The starting design is a 117-residue nanobody against a putative pterin-4-alpha-carbinolamine dehydratase from Pseudomonadota.

Target sequence: MSPVLAGADRAAALASLSGWVERDDGSSLFREFVFRDFAEAFAFMTQVALAAERLEHHPDWTNRWNRVEITLSTHESGGLTERDIALAHEIDRAAL

Starting design: QVQLQESGGGLVQPGGSLRLSCAASGSSISGLLLGWYRQAPGKQRELVAAITSDGLTAYADSVKGRFTISRDNAKNTVYLQMNSLKPEDTAVYYCTAIDQSEQKAYWGQGTQVTVSS

Structure prediction before any mutation:
């Protein structure tokens, strides 16, 4: 079970991200991605799925046409972990 | 969970047509997002076409007007009709499915399409 980020480590981890919003009293991260069309959204979701498999950590997402909303959390730990941060970085990279 | 198998590739002359099929097994495609990627030698894999679970389609600019993606949920199959083929379309074509409930992507083994005189 990954430890919940706390204190200075949590602050540094969140500072390494941009565009992600804290939710659920700081236990999840949320970001919406908007693409030119469904083809780009499909390609993005494919890349996110591959990253999630590689990291063994999966997001929650919803997709509507060119829009993908992503929520990251580590439910078994009860707060944000390094796994959420690592996946957030991979998701941001997939969106470029 | 779902397994994908492409067929229909081959050698074709410029201006010709091919229809690729991707048969799914293990589970139904009816709730899945489906797509076709291609990878030419020495190049990165690129998305060619995608289709939503309710049948809306999108295409890469390089194939618009020439390629058509379709799905037949009753046959558990997705298709790519490729018309007006060009040498630049030469690639291995991969069928892809996205299961949104599991946030997983599935890939087929690929089928070679070669467009040459």
């Amino acid at each position: 079970m990954s430890p919940v980020l706390a204190g200075a480590d949590r602050a540094a981890a969140l500072a390494s991200l941009s565009g992600w919003v804290e939710r659920d009293d700081g236990s999840s991260l949320f970001r919406e991605f908007v693409f030119r069309d469904f083809a780009e959204a499909f390609a993005f979701m494919t890349q996110v799925a591959l990253a999630a498999e590689r990291l063994e950590h999966h997001p929650d997402w919803t997709n509507r046409w060119n829009r993908v909303e992503i929520t990251l959390s580590t439910h078994e730990s009860g707060g944000l972990t390094e796994r959420d941060i690592a996946l957030a970085h991979e998701i941001d990279r997939a969106a470029l | 969970q779902v397994q994908l198998q492409e067929s229909g590739g081959g050698l074709v002359q410029p201006g010709g047509s091919l229809r690729l099929s991707c048969a799914a097994s293990g589970s139904s495609i009816s709730g899945l997002l489906l797509g076709w990627y291609r990878q030419a030698p020495g190049k990165q894999r690129e998305l060619v076409a995608a289709i939503t679970s309710d049948g809306l389609t999108a295409y890469a600019d390089s194939v618009k007007g020439r390629f058509t993606i379709s799905r037949d949920n009753a046959k558990n199959t997705v298709y790519l009709q490729m018309n007006s083929l060009k040498p630049e379309d030469t690639a291995v074509y991969y069928c892809t499915a996205i299961d949104q409930s599991e946030q997983k992507a599935y890939w087929g083994q690929g089928t070679q399409v070669t467009v040459s005189s």

The binder lies against a target helix bearing Phe38, Ala39, Phe42, Ala43, Met45 and Thr46, covering it with Leu33 in CDR1, Ala50 and Ala58 in CDR2, Thr96 and Ile98 in CDR3, and framework residues Tyr37, Leu47 and Trp107. On one side, CDR2 meets the target's Trp65. On the other, CDR3 reaches the target's Pro59 and Trp61, and its Lys104 forms a salt bridge with the target's Glu53.

All structures and binding effects described here are computed, not measured. Numbering runs sequentially along each chain rather than following an antibody scheme, and every change is made in the binder.

## Tyr59Trp

Problem: Is the Tyr59Trp mutant predicted to improve on the starting design?

Solution: No, it is predicted to be on par. This CDR2 tyrosine only grazes the target's Ala39, and tryptophan does the same. The larger ring finds nothing more to contact, so the starting design remains the running best.

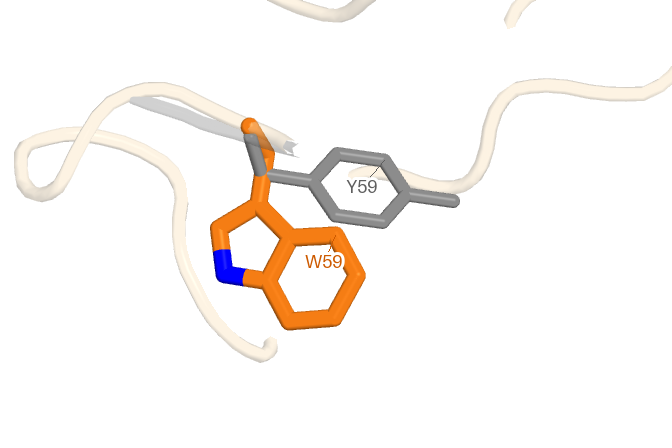
Close-up of Tyr59Trp, with the old side chain in gray and the new in orange; target residues, blue in these close-ups, are too distant to appear here. Dashes in these pictures mark polar contacts in a single prediction; the description keeps to bonds found in a majority of the models.

## Gln103Arg

Problem: Could you tell me whether Gln103Arg is predicted to make this a weaker binder?

Solution: Yes, a much weaker one in the model, and the change is dropped. In CDR3, Gln103 rests on the target's Pro59 and Trp61. Arginine contacts the target's His58, Pro59 and Asp60, adding a backbone hydrogen bond to Pro59 and a salt bridge to Asp60, but it leaves Trp61. Exposed polar bonds compete with water and may not repay the loss of that aromatic contact.

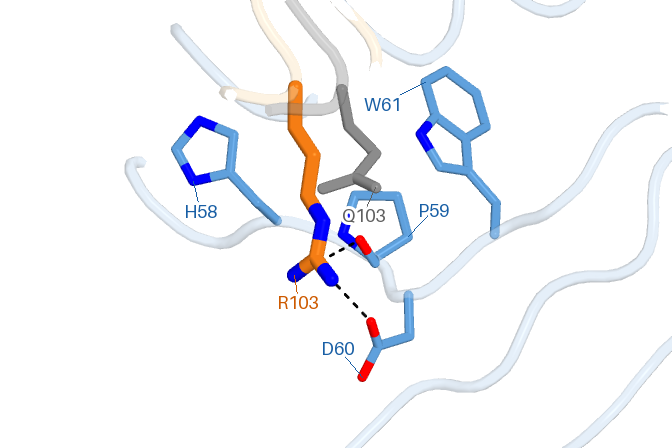
Gln103Arg beside the target's His58, Pro59, Asp60 and Trp61.

## Thr52Leu

Problem: Would you expect Thr52Leu to destabilise the binder–target complex?

Solution: Yes, the complex is predicted to be greatly destabilised, so threonine stays. This CDR2 residue fits against the target's Phe38 and Trp65. The leucine mutant cannot be placed reliably, leaving no new contacts to interpret. The longer side chain may be too bulky beside the two rings.

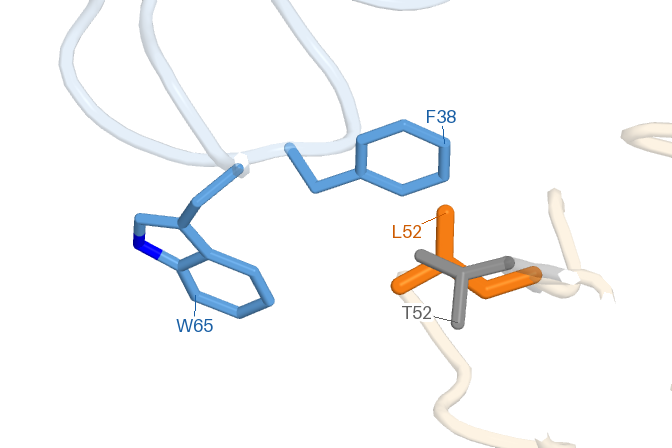
Thr52Leu with the target's Phe38 and Trp65.

## Leu56Phe

Problem: Is Leu56Phe predicted to let the binder engage the target more strongly?

Solution: No, far less strongly in the model, and it is discarded. Both side chains at this CDR2 position lie against the target's Trp65. Elsewhere, binder Ile98 gains the target's Thr46, but binder Thr52, Thr96 and Trp107 lose the target's Trp65, Phe42 and Thr46, respectively. These scattered losses suggest a shift in how the binder sits, though the local contact does not reveal why.

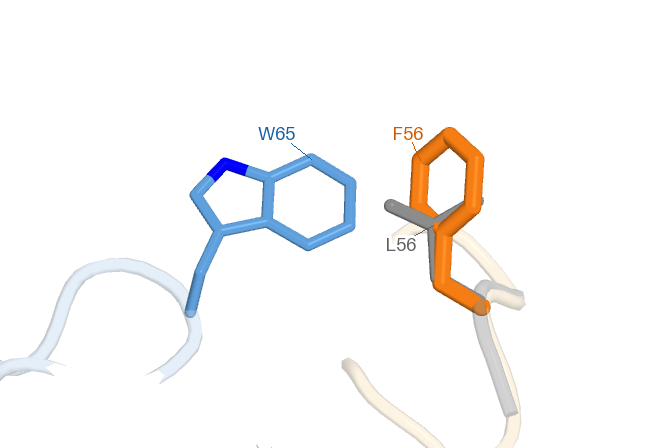
Leu56Phe next to the target's Trp65.

## Leu33Asp

Problem: Would Leu33Asp be considered an affinity-maturing change?

Solution: Yes, predicted affinity rises, and this mutant becomes the running best. In CDR1, Leu33 touches the target's Phe38, Phe42 and Met45, while the shorter aspartate keeps only the phenylalanines. A charge is an unlikely match for that greasy surface, so the benefit may be indirect. Binder Asp61 gains a salt bridge to the target's Arg36, binder Gln100 a hydrogen bond to the target's Trp61, and binder Ile98 a contact with the target's Thr46. These appear to outweigh lost framework contacts from Tyr37 and Trp107.

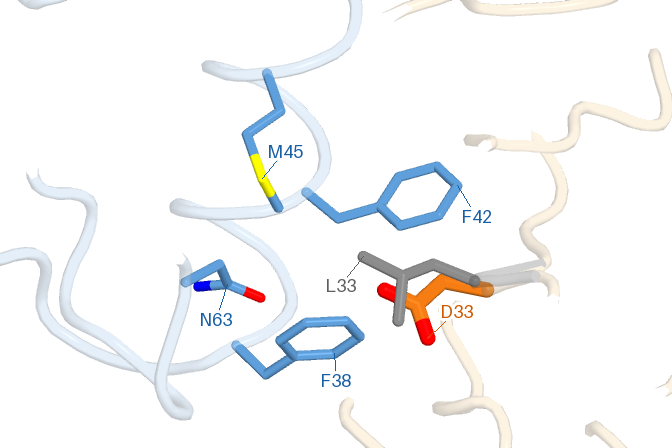
Leu33Asp among the target's Phe38, Phe42, Met45 and Asn63.

## Ile98Leu and Glu102Arg

Problem: Is the mutant combining Ile98Leu and Glu102Arg predicted to improve on the running best?

Solution: Yes, it is a predicted improvement, and both CDR3 changes are carried forward. Leu98 keeps isoleucine's contacts with the target's Phe42 and Met45 but trades Thr46 for Trp61. Glu102 has no lasting contact, and Arg102 merely brushes the target's His58. Binder Gln100 now settles against the target's Met45, Trp61 and Asn63, while binder Tyr37 and Ala105 let go of the target's Thr46. Better seating of CDR3 may explain the gain, but this mutant alone cannot divide the credit.

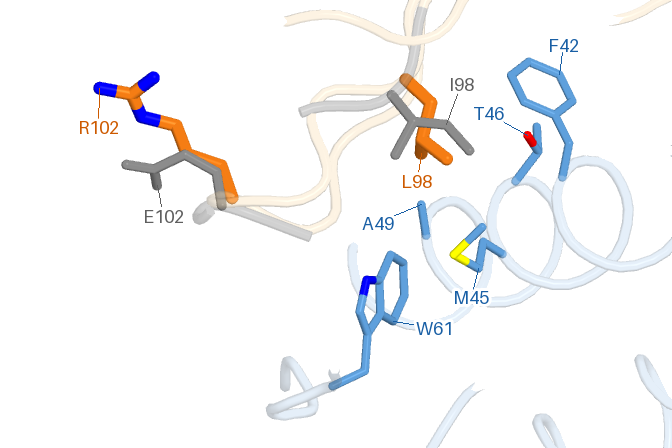
Ile98Leu and Glu102Arg, shown with the target's Phe42, Met45, Thr46, Ala49 and Trp61.

## Thr57Pro

Problem: I was wondering, does Thr57Pro make this a weaker binder in the model?

Solution: Not weaker; it is predicted to be stronger, and it becomes the running best. Threonine and proline alike only skim the target's Trp65, and binder Leu98 and Trp107 lose touch with the target's Trp61 and Leu50, respectively. The contacts do not explain the gain. Proline restricts the backbone, so it may hold CDR2 in a suitable shape.

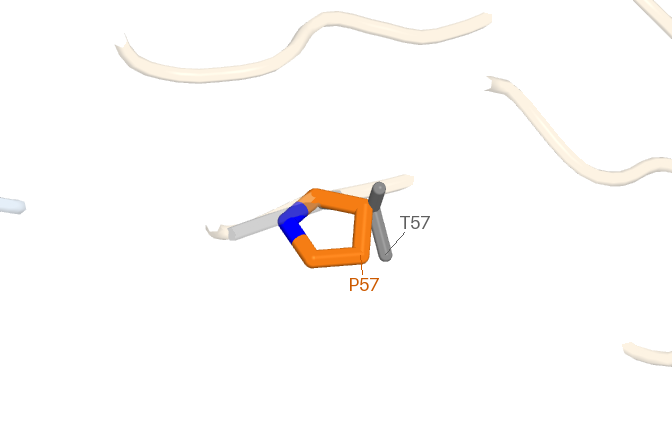
Thr57Pro, with no target residue near enough to be drawn.

## Ala58Leu

Problem: Would you expect Ala58Leu to make the complex less stable?

Solution: Yes, much less stable by prediction, so alanine stays. This CDR2 residue sits on the target's Phe38 and Ala39, and leucine extends to Trp65 as well. Although some contacts form farther off, binder Leu47 loses the target's Ala43, binder Ala50 loses the target's Phe38, and the salt bridge to the target's Arg36 breaks. The extra bulk probably props this side of the binder away from the helix.

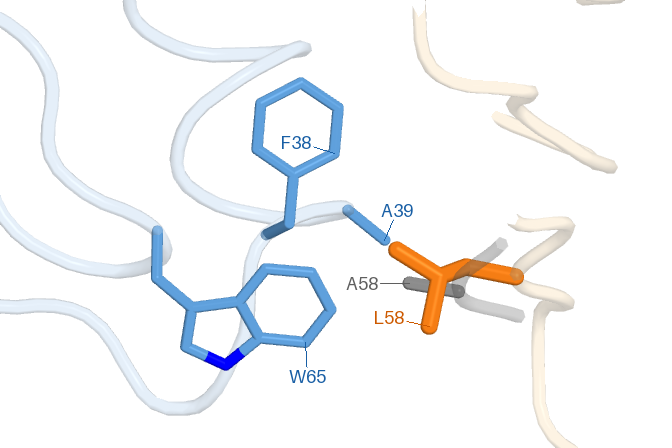
Ala58Leu against the target's Phe38, Ala39 and Trp65.

## Leu34Ile and Pro57Leu

Problem: Will Leu34Ile together with Pro57Leu let the binder engage the target more strongly?

Solution: No, predicted engagement is far weaker, and neither change is kept. Position 34 in CDR1 stays at the fringe of the target's Phe42, and position 57 at the fringe of its Trp65. Binder Leu47 loses the target's Ala43, while binder Leu98 and Ala105 gain the target's Trp61 and Thr46. Removing proline may loosen CDR2, but isoleucine could also contribute.

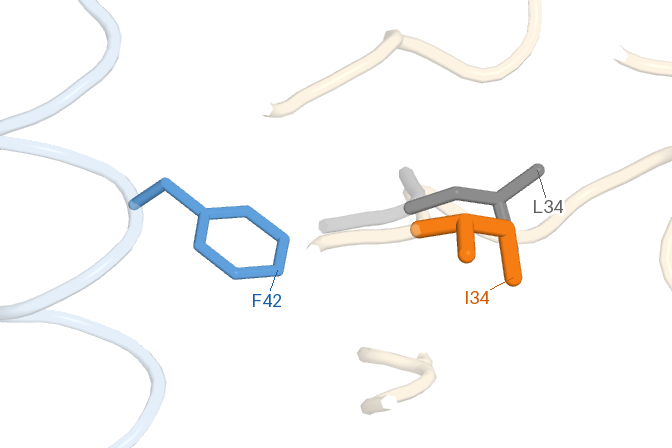
Leu34Ile near the target's Phe42.

## Leu98Phe

Problem: Would Leu98Phe count as an affinity-maturing change?

Solution: No, it sharply erodes predicted affinity, and leucine is retained. Leu98 lies on the target's Phe42 and Met45, and phenylalanine spreads onto Thr46, Ala49 and Trp61 too. Binder Gln103 gains contacts with the target's His58 and Pro59, but binder Gln100 loses both its packing and its hydrogen bond with the target's Trp61. The ring seems to win its wider reach by displacing a useful neighbour.

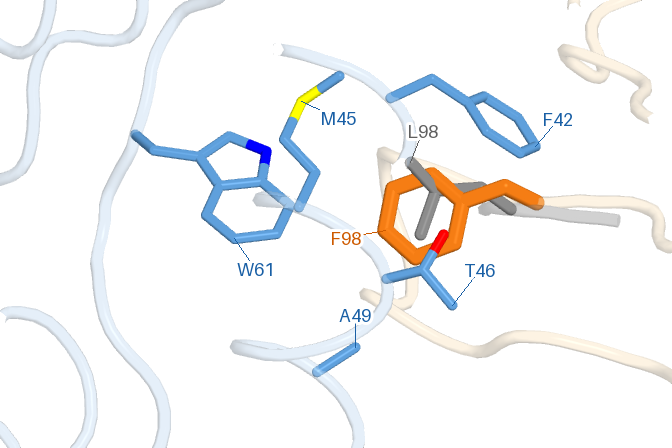
Leu98Phe amid the target's Phe42, Met45, Thr46, Ala49 and Trp61.

## Pro57Arg

Problem: Is the Pro57Arg mutant expected to bind better than the running best?

Solution: No, it is a predicted step backward, so proline stays. Arginine, like proline, hardly reaches the target's Trp65, and binder Trp107 regains the target's Leu50 to no overall benefit. With threonine and arginine both faring worse than proline, this position probably acts through loop shape.

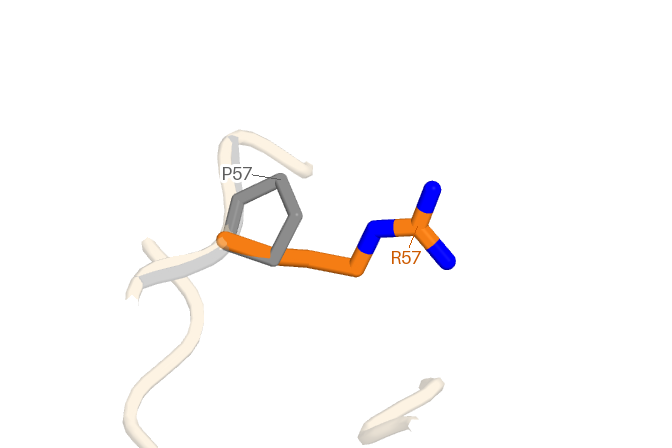
Pro57Arg, with no target residue close enough to show.

## Leu56Trp

Problem: Might you tell me whether Leu56Trp is predicted to weaken binding?

Solution: Not weaker, just equivalent in the model, and the running best stands. Tryptophan rests on the target's Trp65 as leucine does, with no other contacts altered. Size alone is thus unlikely to explain phenylalanine's poor result here, although that change was made in the starting design.

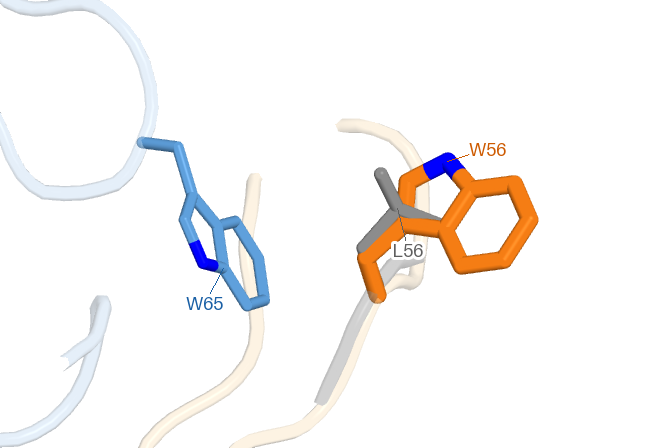
Leu56Trp alongside the target's Trp65.

## Leu98Ile

Problem: Would you expect Leu98Ile to destabilise the complex?

Solution: Yes, the complex is predicted to be less stable, and the reversal is not kept. Isoleucine holds the target's Phe42 and Met45 and recovers Thr46, as do binder Tyr37 and Ala105. However, binder Gln100 no longer packs against the target's Met45, Trp61 and Asn63. Because binder Arg102 is still present, this isolates a benefit of leucine, whose branch lies farther from the backbone and may let Gln100 settle.

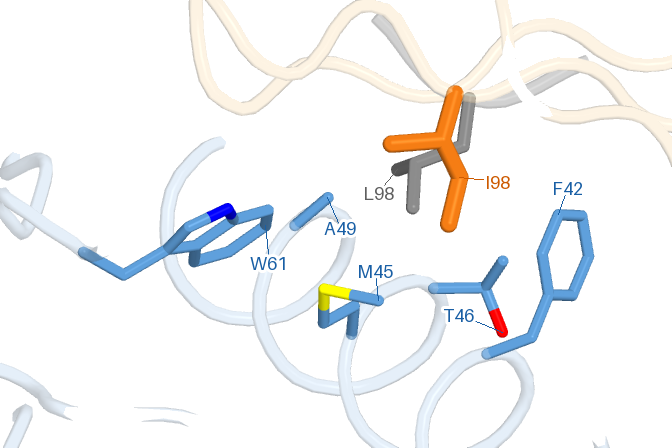
Leu98Ile with the target's Phe42, Met45, Thr46, Ala49 and Trp61.

## Thr52Ser

Problem: Will Thr52Ser give the binder a stronger hold on the target?

Solution: No, the predicted hold is about as strong, and threonine remains. Serine, one methyl group smaller, keeps the target's Phe38 but gives up Trp65. That contact appears dispensable, and the position seems to tolerate shrinking better than growing.

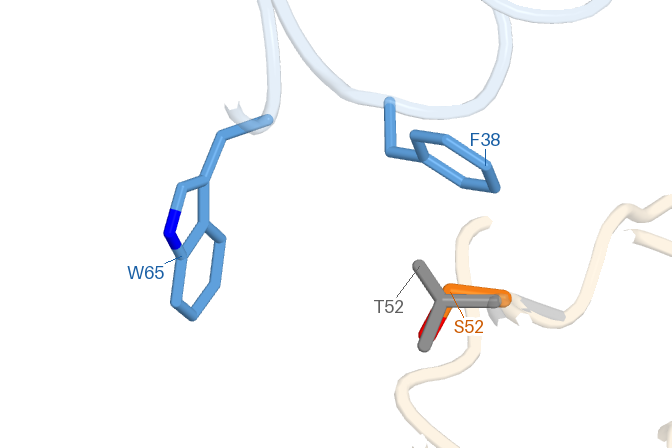
Thr52Ser by the target's Phe38 and Trp65.

## Leu34Met

Problem: Would Leu34Met be expected to mature affinity?

Solution: No, predicted affinity stays flat, and the running best is unchanged. Methionine, like leucine, makes only glancing contact with the target's Phe42. A flexible hydrophobic substitute seems acceptable at a position so little involved in the interface.

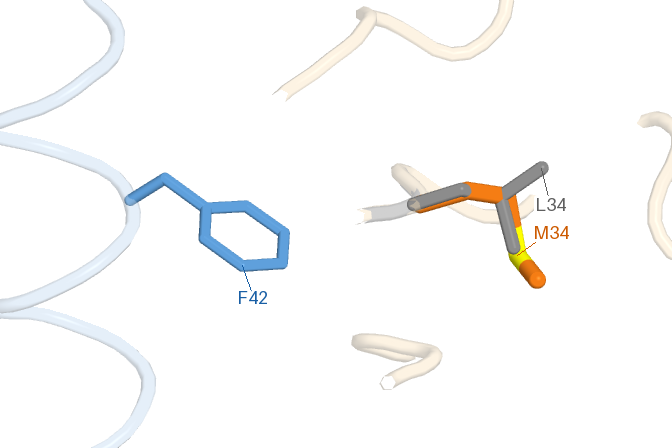
Leu34Met near the target's Phe42.

## Thr52Val and Gln100Ile

Problem: Is the mutant with Thr52Val and Gln100Ile predicted to improve on the running best?

Solution: No, it is a large predicted step backward, and both changes are dropped. Valine keeps the target's Phe38 but loses Trp65. Ile100 still covers the target's Met45, Trp61 and Asn63 and bonds to Trp61 through its backbone, but glutamine's hydrogen bond to Asn63 is gone. Since serine at 52 loses Trp65 harmlessly, the missing glutamine amide or threonine hydroxyl is the likelier cause. The pair does not reveal which.

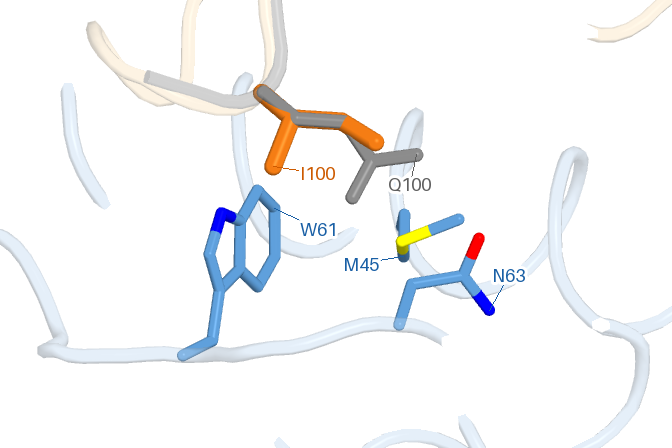
Gln100Ile against the target's Met45, Trp61 and Asn63.

## Leu56Tyr

Problem: Can you tell me whether Leu56Tyr makes this a weaker binder?

Solution: No, predicted binding is equivalent, so leucine stays. Tyrosine keeps the contact with the target's Trp65, and binder Trp107 picks up the target's Leu50. As with tryptophan, an aromatic ring fits here but offers no evident advantage.

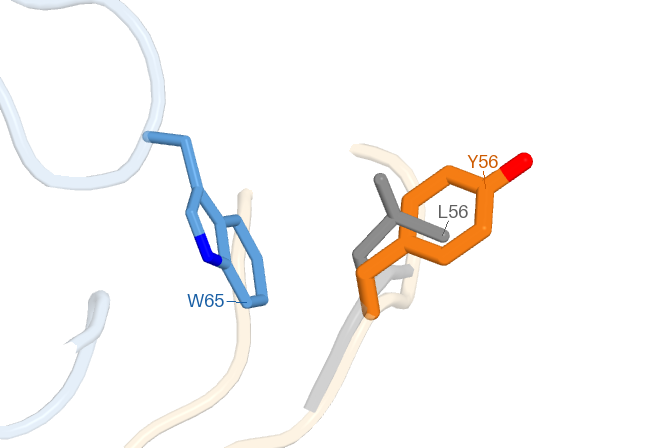
Leu56Tyr next to the target's Trp65.

## What the predictions favor

The best design carries Leu33Asp, Thr57Pro, Ile98Leu and Glu102Arg. It is predicted to bind far better than the starting design, and its interface is modelled with confidence.

Final design: QVQLQESGGGLVQPGGSLRLSCAASGSSISGLDLGWYRQAPGKQRELVAAITSDGLPAYADSVKGRFTISRDNAKNTVYLQMNSLKPEDTAVYYCTALDQSRQKAYWGQGTQVTVSS

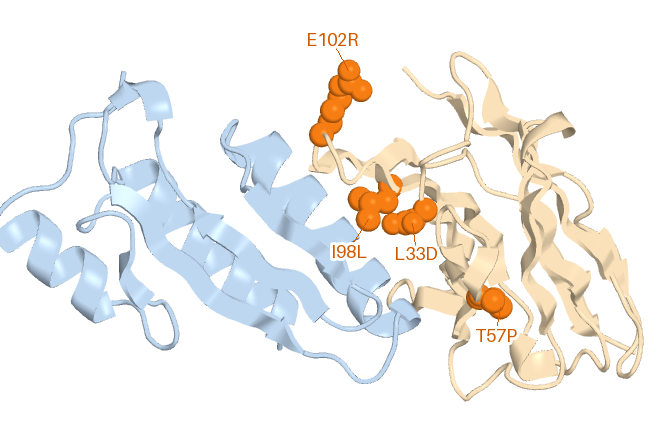
The whole final complex, with the target in pale blue, the binder in pale orange and the side chains that differ from the start as orange spheres.

The predictions favor close, mostly compact cover for the target's helix around Phe38 and Phe42, supplied by binder Asp33, Leu47, Ala50, Thr52, Ala58, Thr96 and Leu98. In the binder, position 52 suits threonine or serine, 58 alanine, and 98 leucine. Aspartate is preferred over leucine at 33, and proline at 57, both probably for indirect reasons. Leucine, tryptophan or tyrosine at 56 can cover the target's Trp65.

The favored design also holds the target's Trp61 with binder Gln100 and Gln103, with Gln100 hydrogen bonding to the target's Asn63 as well. Salt bridges join binder Asp61 to the target's Arg36 and binder Lys104 to the target's Glu53. Any contribution from binder Arg102 remains unproven.

The predictions argue against leucine at binder positions 52 or 58, phenylalanine at 98 or, in the starting design, at 56, and arginine at 57 or 103. Above all, they discourage gaining new contacts at the expense of the close fit on the target's Phe38 or the glutamines' hold on its Trp61.